Fitting an antibody to cold shock protein CspC

A tyrosine on a short helix of CspC, a cold shock protein from Gammaproteobacteria, lay where the two chains of a designed antibody Fv met. Around it were exposed phenylalanines, an acidic loop and a patch of basic side chains. All structures and binding outcomes here were computed, not measured.

Target: MEERYFGIIKTFDVFKGFGFIQRQKGKDVFFFYQEIEADDKILAEGDKVSFTVEIKPKGLRAFKIRKES

Starting design: VH: QITLKESGPTLVKPTQTLTLTCTFSGFSLSTISVMLSWIRQPPGKALEWLASILWDIKKYYNPSLKSRLTVTKDTSKNQVVLTMTNMDPVDTATYYCARDGYRNKLYWGQGTLVTVSS VL: DIQMTQSPSSLSTSVGDRVTITCRASQDFIFPVAWYQQKPGKAPKLLIYDTDDLASGVASRFSGSGSGTDFTFTISSLQPEDVATYFCQQLYLLLLTFGQGTKLEIK

Modelled complex:
Amino acid sequence: MEERYFGIIKTFDVFKGFGFIQRQKGKDVFFFYQEIEADDKILAEGDKVSFTVEIKPKGLRAFKIRKES
Amino acid sequence: QITLKESGPTLVKPTQTLTLTCTFSGFSLSTISVMLSWIRQPPGKALEWLASILWDIKKYYNPSLKSRLTVTKDTSKNQVVLTMTNMDPVDTATYYCARDGYRNKLYWGQGTLVTVSS
Amino acid sequence: DIQMTQSPSSLSTSVGDRVTITCRASQDFIFPVAWYQQKPGKAPKLLIYDTDDLASGVASRFSGSGSGTDFTFTISSLQPEDVATYFCQQLYLLLLTFGQGTKLEIK
């Protein structure tokens, strides 16, 4: 069963294609732009998101990222 | 369902300009999670990235070919167009349109062979 | 500039043998690699994505791994249908890069 988390976009560099999600508790979570689910939405710093997390060799990585409200 | 299909001339003479169209469905180029790319493969040789478009204002070109390449989009037709000037026989290749996907996947079109010869 | 250096360029071995192909990124790795199989006249087929994840419907004899700038693709037991060219791919800072390919043949 895959658990969803909530956070806010801390950084997102469109030219580099990655960013970090800040959680209320815990470490920031790295994401690649490809994992953003909303086809017609643009993420910016401070946007609320929901996502899933996987542990990868380089640390936590977010997937299935969706902009909330 | 996501589809991509390359179309354009299969034979081009040296010095002419090649124009290829990628027609797609099942996604929109207005999302920041979608990048559409052009890639070519000369017969028996390695794949070579040519250009990419992310949104209508973000374009990336292979530096060695940048002066010859232009990528544009036509959102109303669900098309991305590659233009490559001053074609030469060494540019003979299969040209692919591809879309990035989740987890570093690529979705490929079927490809179109372009032959450059007199 | 980022380049993927793939080795070997060709390999001839026997059915049942373990096959190992490597790609090296020219700069320190923070981005995943995908591995593709390509048969003549066909578009590339994805085998491994995100460095070590097996694509849907792909046989379990295929695997991938990565450490630092070095990425490895393995066929645990070569089958006749695995004759093809294999290559790696990376998306680094929105630049697509590809390995040169490894032509795999059976002796």

Residues are numbered sequentially along each chain, not by an antibody scheme, and the binder's are marked heavy or light. Each variant was built on the best design up to that point, the parent sequence, and compared with it.

With heavy Lys58→Val + heavy Tyr102→Lys in place, the binder was predicted to far outperform the starting design, and it became the parent sequence. Heavy Val58, in CDR-H2, rested against target Phe15 as the lysine had, plausibly a better match for a nonpolar ring. In CDR-H3, heavy 102 traded packing against target Gln34, Glu35 and Glu37 for a hydrogen bond to the Gln34 backbone. Heavy Ser33 also shifted its hydrogen bonding from target Ile36 to the backbone of Asp39 and Asp40. Neither edit could be credited alone.

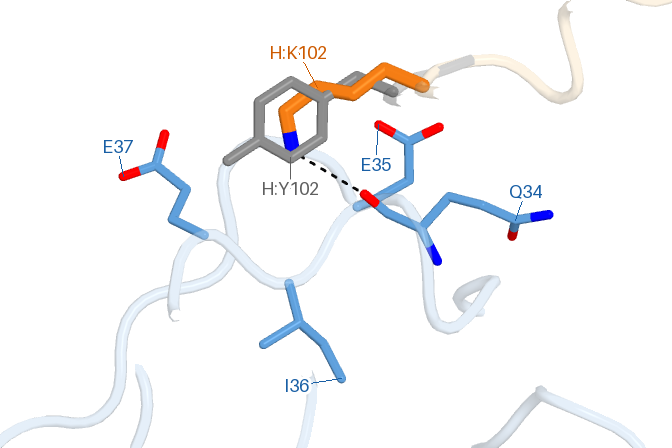
Heavy Tyr102→Lys beside target Gln34, Glu35, Ile36 and Glu37, with the old side chain gray, the new one orange and target residues blue. Each close-up shows one of several predicted models, with close polar atoms joined by dashes; a bond that most other predictions lack is treated as absent in the text.

The heavy Asp100→Leu mutant was expected to bind less avidly than the parent sequence and was set aside. This CDR-H3 aspartate had hydrogen-bonded to target Tyr33 and Gln34. Leucine still touched Gln34, but its side chain cannot form those bonds, which probably explained the loss.

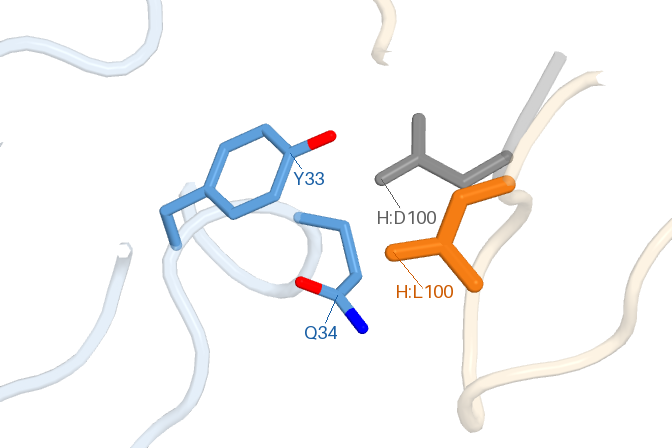
Heavy Asp100→Leu with target Tyr33 and Gln34.

The bottom line on heavy Tyr60→Ser was essentially unchanged predicted binding, so the parent sequence stayed. The CDR-H2 tyrosine had hydrogen-bonded to the backbone of target Phe15, while serine made no lasting contact. That bond appeared dispensable.

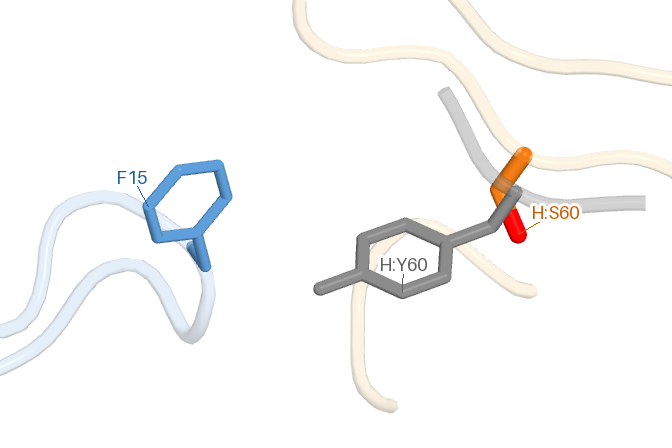
Heavy Tyr60→Ser with target Phe15.

The computed effect of heavy Asn104→Arg + light Leu91→Gly on binding was negative, and the pair was dropped. Heavy 104, in CDR-H3, lay against target Phe32 before and after, while light 91, in CDR-L3, lost a glancing contact with target Gln34. Glycine can leave a cavity or loosen a loop, but this variant could not separate the two edits.

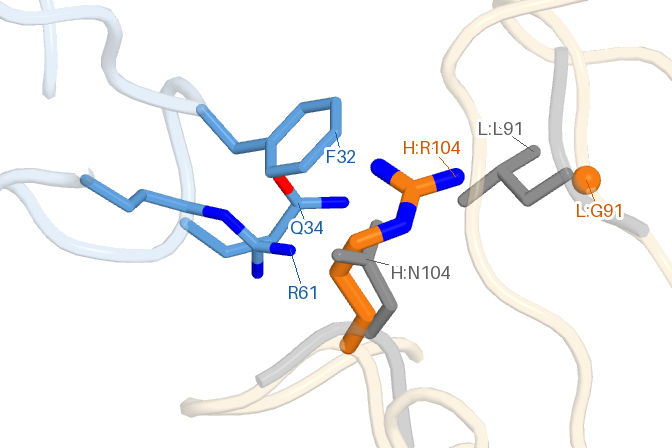
Heavy Asn104→Arg + light Leu91→Gly with target Phe32, Gln34 and Arg61.

With light Asp50→Leu in place, the binder was predicted to fall far short of the parent sequence, which was retained. The CDR-L2 aspartate had formed salt bridges with target Lys56 and Arg61. With leucine, the complex could not be modelled reliably, suggesting that this basic patch needed an acidic partner.

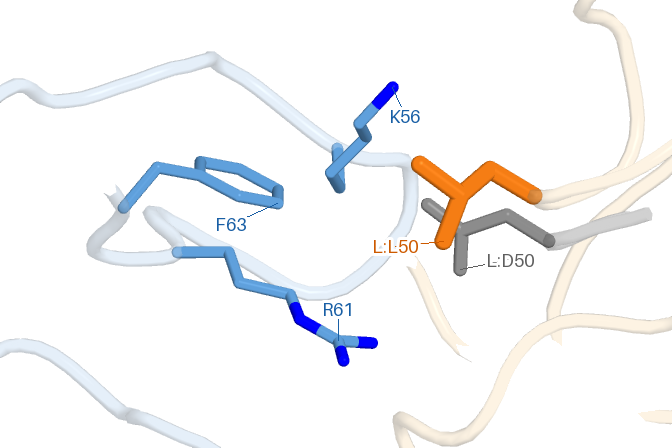
Light Asp50→Leu with target Lys56, Arg61 and Phe63.

The heavy Gly101→Asp mutant was expected to bind more weakly than the parent sequence and was not kept. Either residue only grazed target Gln34, although heavy Ser33 lost contact with target Lys41. The contacts explained little; CDR-H3 may have needed glycine's backbone freedom.

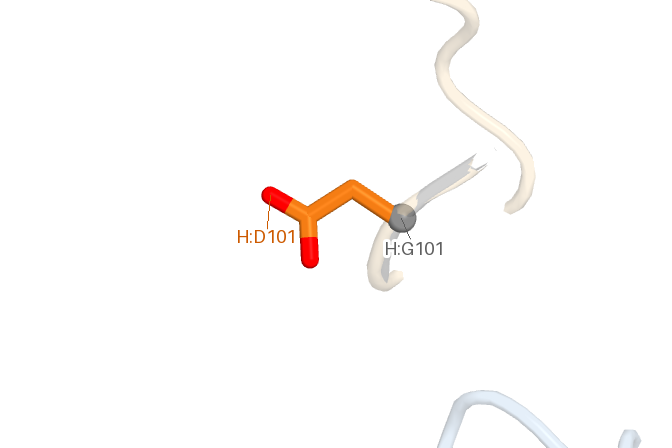
Heavy Gly101→Asp, with no target residue near enough to draw.

For light Phe29→Thr + light Phe31→Ser, the prediction was little change in binding, and the parent sequence stood. Light 29 lost its backbone hydrogen bond to target Lys58. Light 31, formerly packed against target Phe18 and Phe32, now only brushed Phe32. These CDR-L1 rings seemed to contribute less than their contacts suggested.

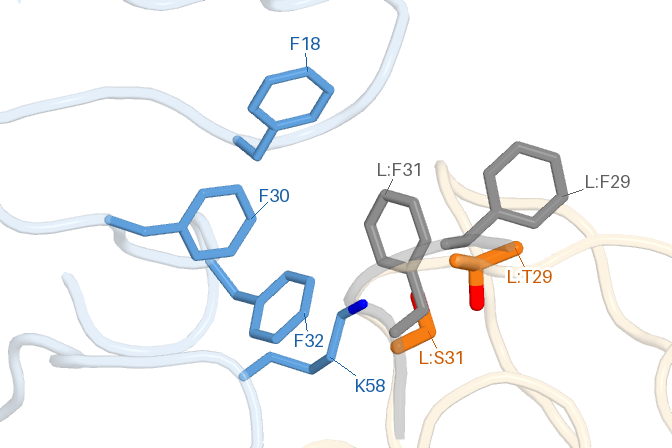
Light Phe29→Thr + light Phe31→Ser with target Phe18, Phe30, Phe32 and Lys58.

Heavy Ser33→His + light Phe31→Glu had a negative effect on modelled binding, and neither edit was kept. In CDR-H1, histidine preserved the backbone pairing with target Asp39 but lost serine's hydrogen bond to the Asp40 backbone and its contact with Lys41. Light Glu31 still met target Phe32 but no longer Phe18. Either the missing bond or a charge beside aromatic rings could have been responsible.

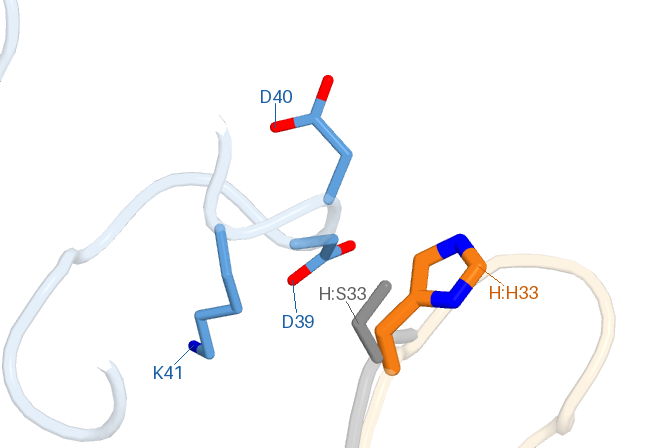
Heavy Ser33→His with target Asp39, Asp40 and Lys41.

With light Phe31→Ser + light Leu94→Gly in place, the binder was predicted to roughly match the parent sequence and did not replace it. Light 31 again gave up most of its aromatic packing, and light 94, in CDR-L3, let go of target Lys16 and Tyr33. Heavy Leu54 and Trp55 lost contacts too. Why so many losses cost so little was unclear.

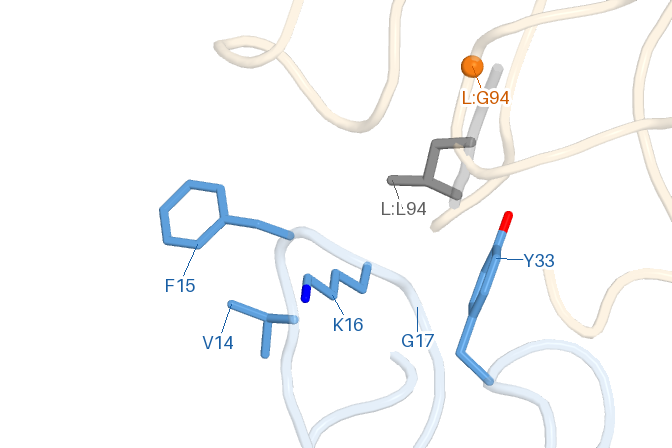
Light Leu94→Gly with target Val14, Phe15, Lys16, Gly17 and Tyr33.

The light Leu93→Arg mutant was expected to bind more avidly and became the new parent sequence. The CDR-L3 leucine had lain against target Lys16 and Phe18. Arginine kept only the Lys16 contact and brought two positive charges close together, so the contacts did not account for the gain.

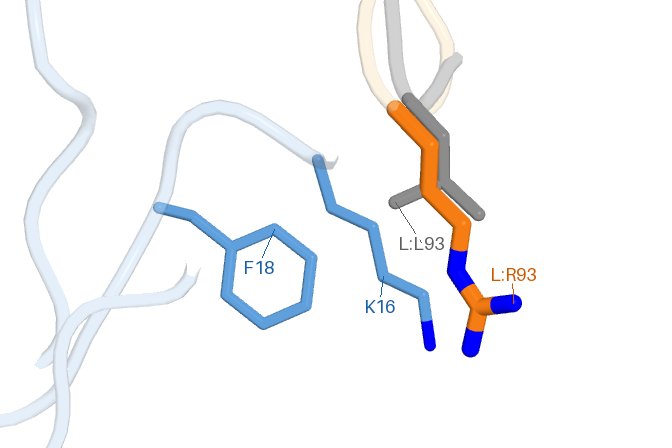
Light Leu93→Arg with target Lys16 and Phe18.

The bottom line on heavy Arg103→Tyr was much poorer predicted binding, so arginine stayed. From CDR-H3 it had formed a salt bridge with target Glu54, leaned on Phe63 and hydrogen-bonded through its backbone to Glu35. The tyrosine variant yielded no trustworthy bound structure. The charge pairing probably mattered, despite target Lys56 nearby.

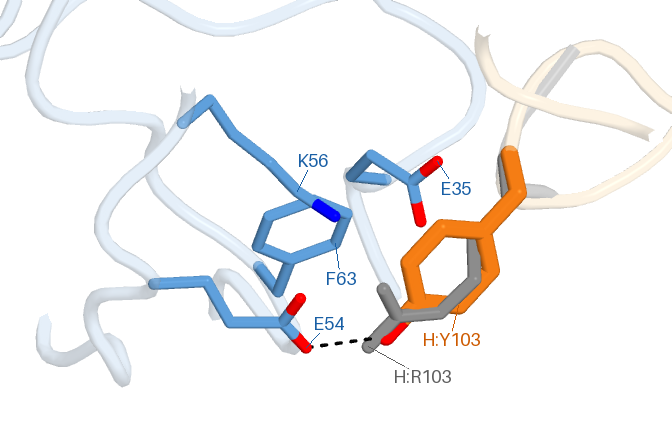
Heavy Arg103→Tyr with target Glu35, Glu54, Lys56 and Phe63.

The effect of heavy Thr31→Asn on computed binding was strongly negative, and the edit was discarded. The CDR-H1 threonine had only skimmed target Asp39, and asparagine skimmed Asp39 and Asp40, hardly explaining so large a drop. Among changes elsewhere, heavy Trp55 came away from target Tyr33 and Lys41, so the cause may have been indirect.

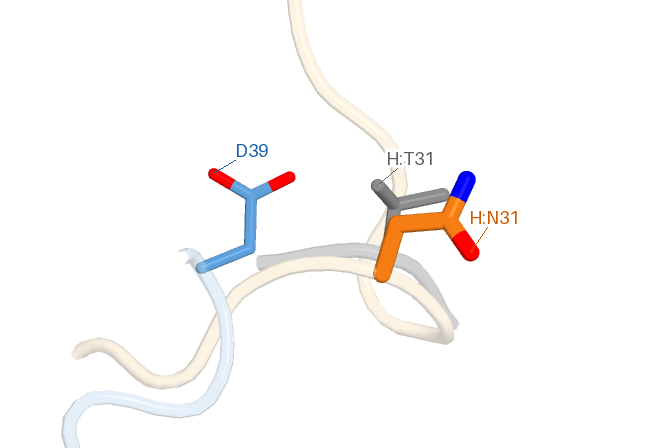
Heavy Thr31→Asn with target Asp39.

Carrying heavy Tyr60→Ile + light Arg93→Lys, the binder was predicted to underperform the parent sequence, which remained in use. Heavy 60 lost its bond to the target Phe15 backbone, while light Lys93 stayed beside target Lys16 and also reached Phe18. Serine at heavy 60 had shed the same bond harmlessly, so the cost more likely came from isoleucine's branched shape or from replacing the arginine.

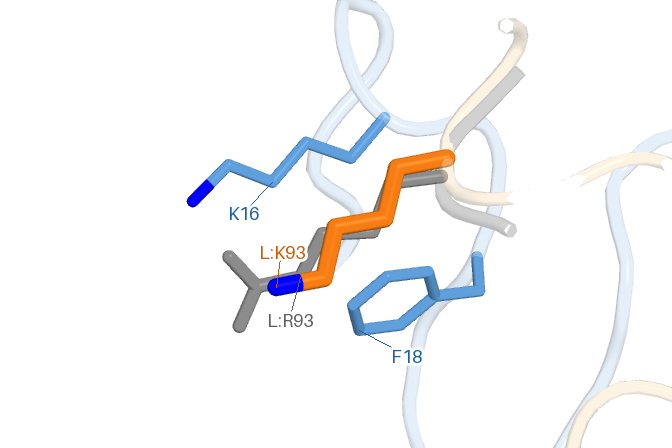
Light Arg93→Lys with target Lys16 and Phe18.

The light Ile30→Asp mutant was expected to bind about as well as the parent sequence and was not adopted. This CDR-L1 position lost its contact with target Phe30 but still rested on Lys58. A negative charge near that lysine may have offset the lost packing, though no salt bridge appeared.

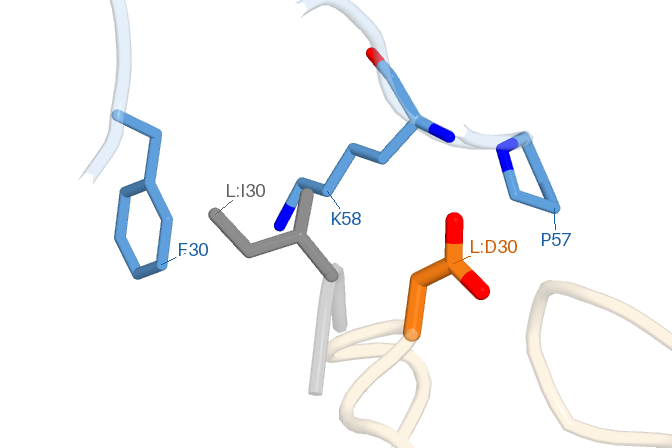
Light Ile30→Asp with target Phe30, Pro57 and Lys58.

For light Ile30→Lys + light Leu94→Ile, the prediction was far poorer binding, and both edits were rejected. Light 30 went from packing against target Phe30 and Lys58 to faint contact with Phe32 and Lys58. Light 94 lost its hold on target Lys16, Gly17 and Tyr33. Since glycine had been tolerated at light 94, lost packing there seemed an insufficient reason. Repulsion from target Lys58 or an awkward fit of isoleucine could have contributed.

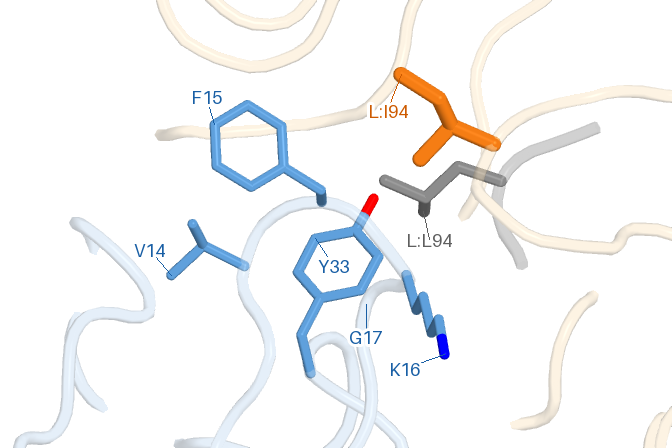
Light Leu94→Ile with target Val14, Phe15, Lys16, Gly17 and Tyr33.

The effect of heavy Asn104→Arg on predicted binding was positive, and the edit was kept. Like asparagine, arginine lay against target Phe32 and hydrogen-bonded to Gln34, but it also packed along Gln34. Heavy Lys102 gained bonds to the backbone of target Gln34 and Ile36, suggesting a better seated CDR-H3. This pointed to light Leu91→Gly as the likely liability in the earlier pairing, although the parent sequence had since changed at light 93.

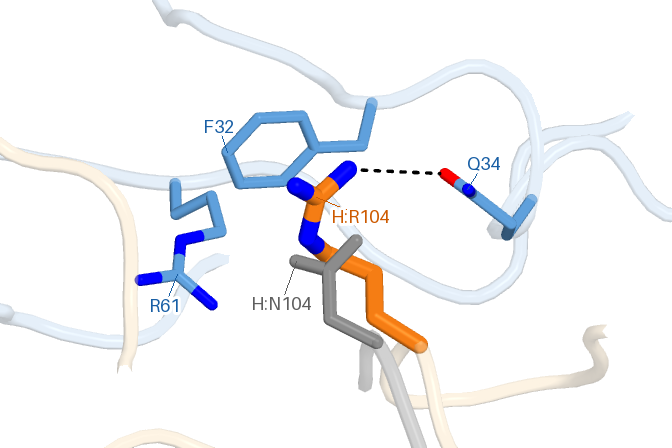
Heavy Asn104→Arg with target Phe32, Gln34 and Arg61.

The best design overall combined heavy Lys58→Val + heavy Tyr102→Lys + heavy Asn104→Arg + light Leu93→Arg. It was predicted to bind far better than the starting design, with a confidently modelled interface.

Final design: VH: QITLKESGPTLVKPTQTLTLTCTFSGFSLSTISVMLSWIRQPPGKALEWLASILWDIVKYYNPSLKSRLTVTKDTSKNQVVLTMTNMDPVDTATYYCARDGKRRKLYWGQGTLVTVSS VL: DIQMTQSPSSLSTSVGDRVTITCRASQDFIFPVAWYQQKPGKAPKLLIYDTDDLASGVASRFSGSGSGTDFTFTISSLQPEDVATYFCQQLYRLLLTFGQGTKLEIK

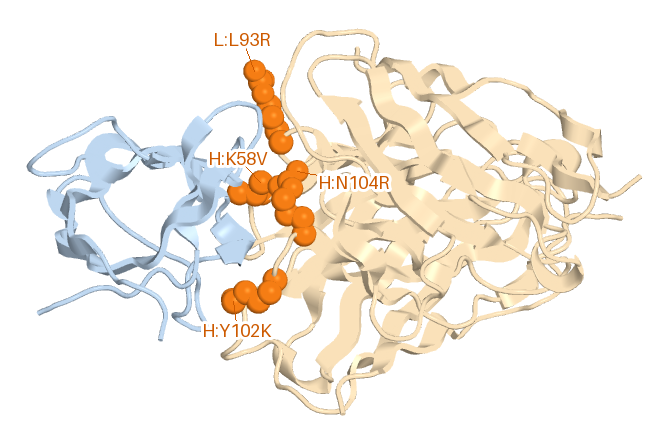
The whole final complex, with the target pale blue, the binder pale orange and side chains that differ from the start as orange spheres.

The predictions favored a binder anchored by charge pairs and hydrogen bonds: an aspartate at light 50 for target Lys56 and Arg61, an arginine at heavy 103 for target Glu54, and an aspartate at heavy 100 for target Tyr33 and Gln34. They also favored arginine at heavy 104, along target Phe32 and Gln34, and at light 93, for less evident reasons. Valine at heavy 58 and lysine at heavy 102 were supported as a pair. Heavy Trp55, never edited, covered target Phe12, Val14, Tyr33, Lys41 and Ile42.

The edits to avoid, by the same predictions, were leucine or tyrosine in place of the charged anchors, asparagine at heavy 31 and aspartate at heavy 101. Glycine at light 91 was suspect, as were, on paired evidence alone, histidine at heavy 33 and lysine at light 30. Heavy 60 and light 29, 30, 31 and 94 each accepted a small or polar replacement with little predicted change, making them the likeliest places to find room for variation.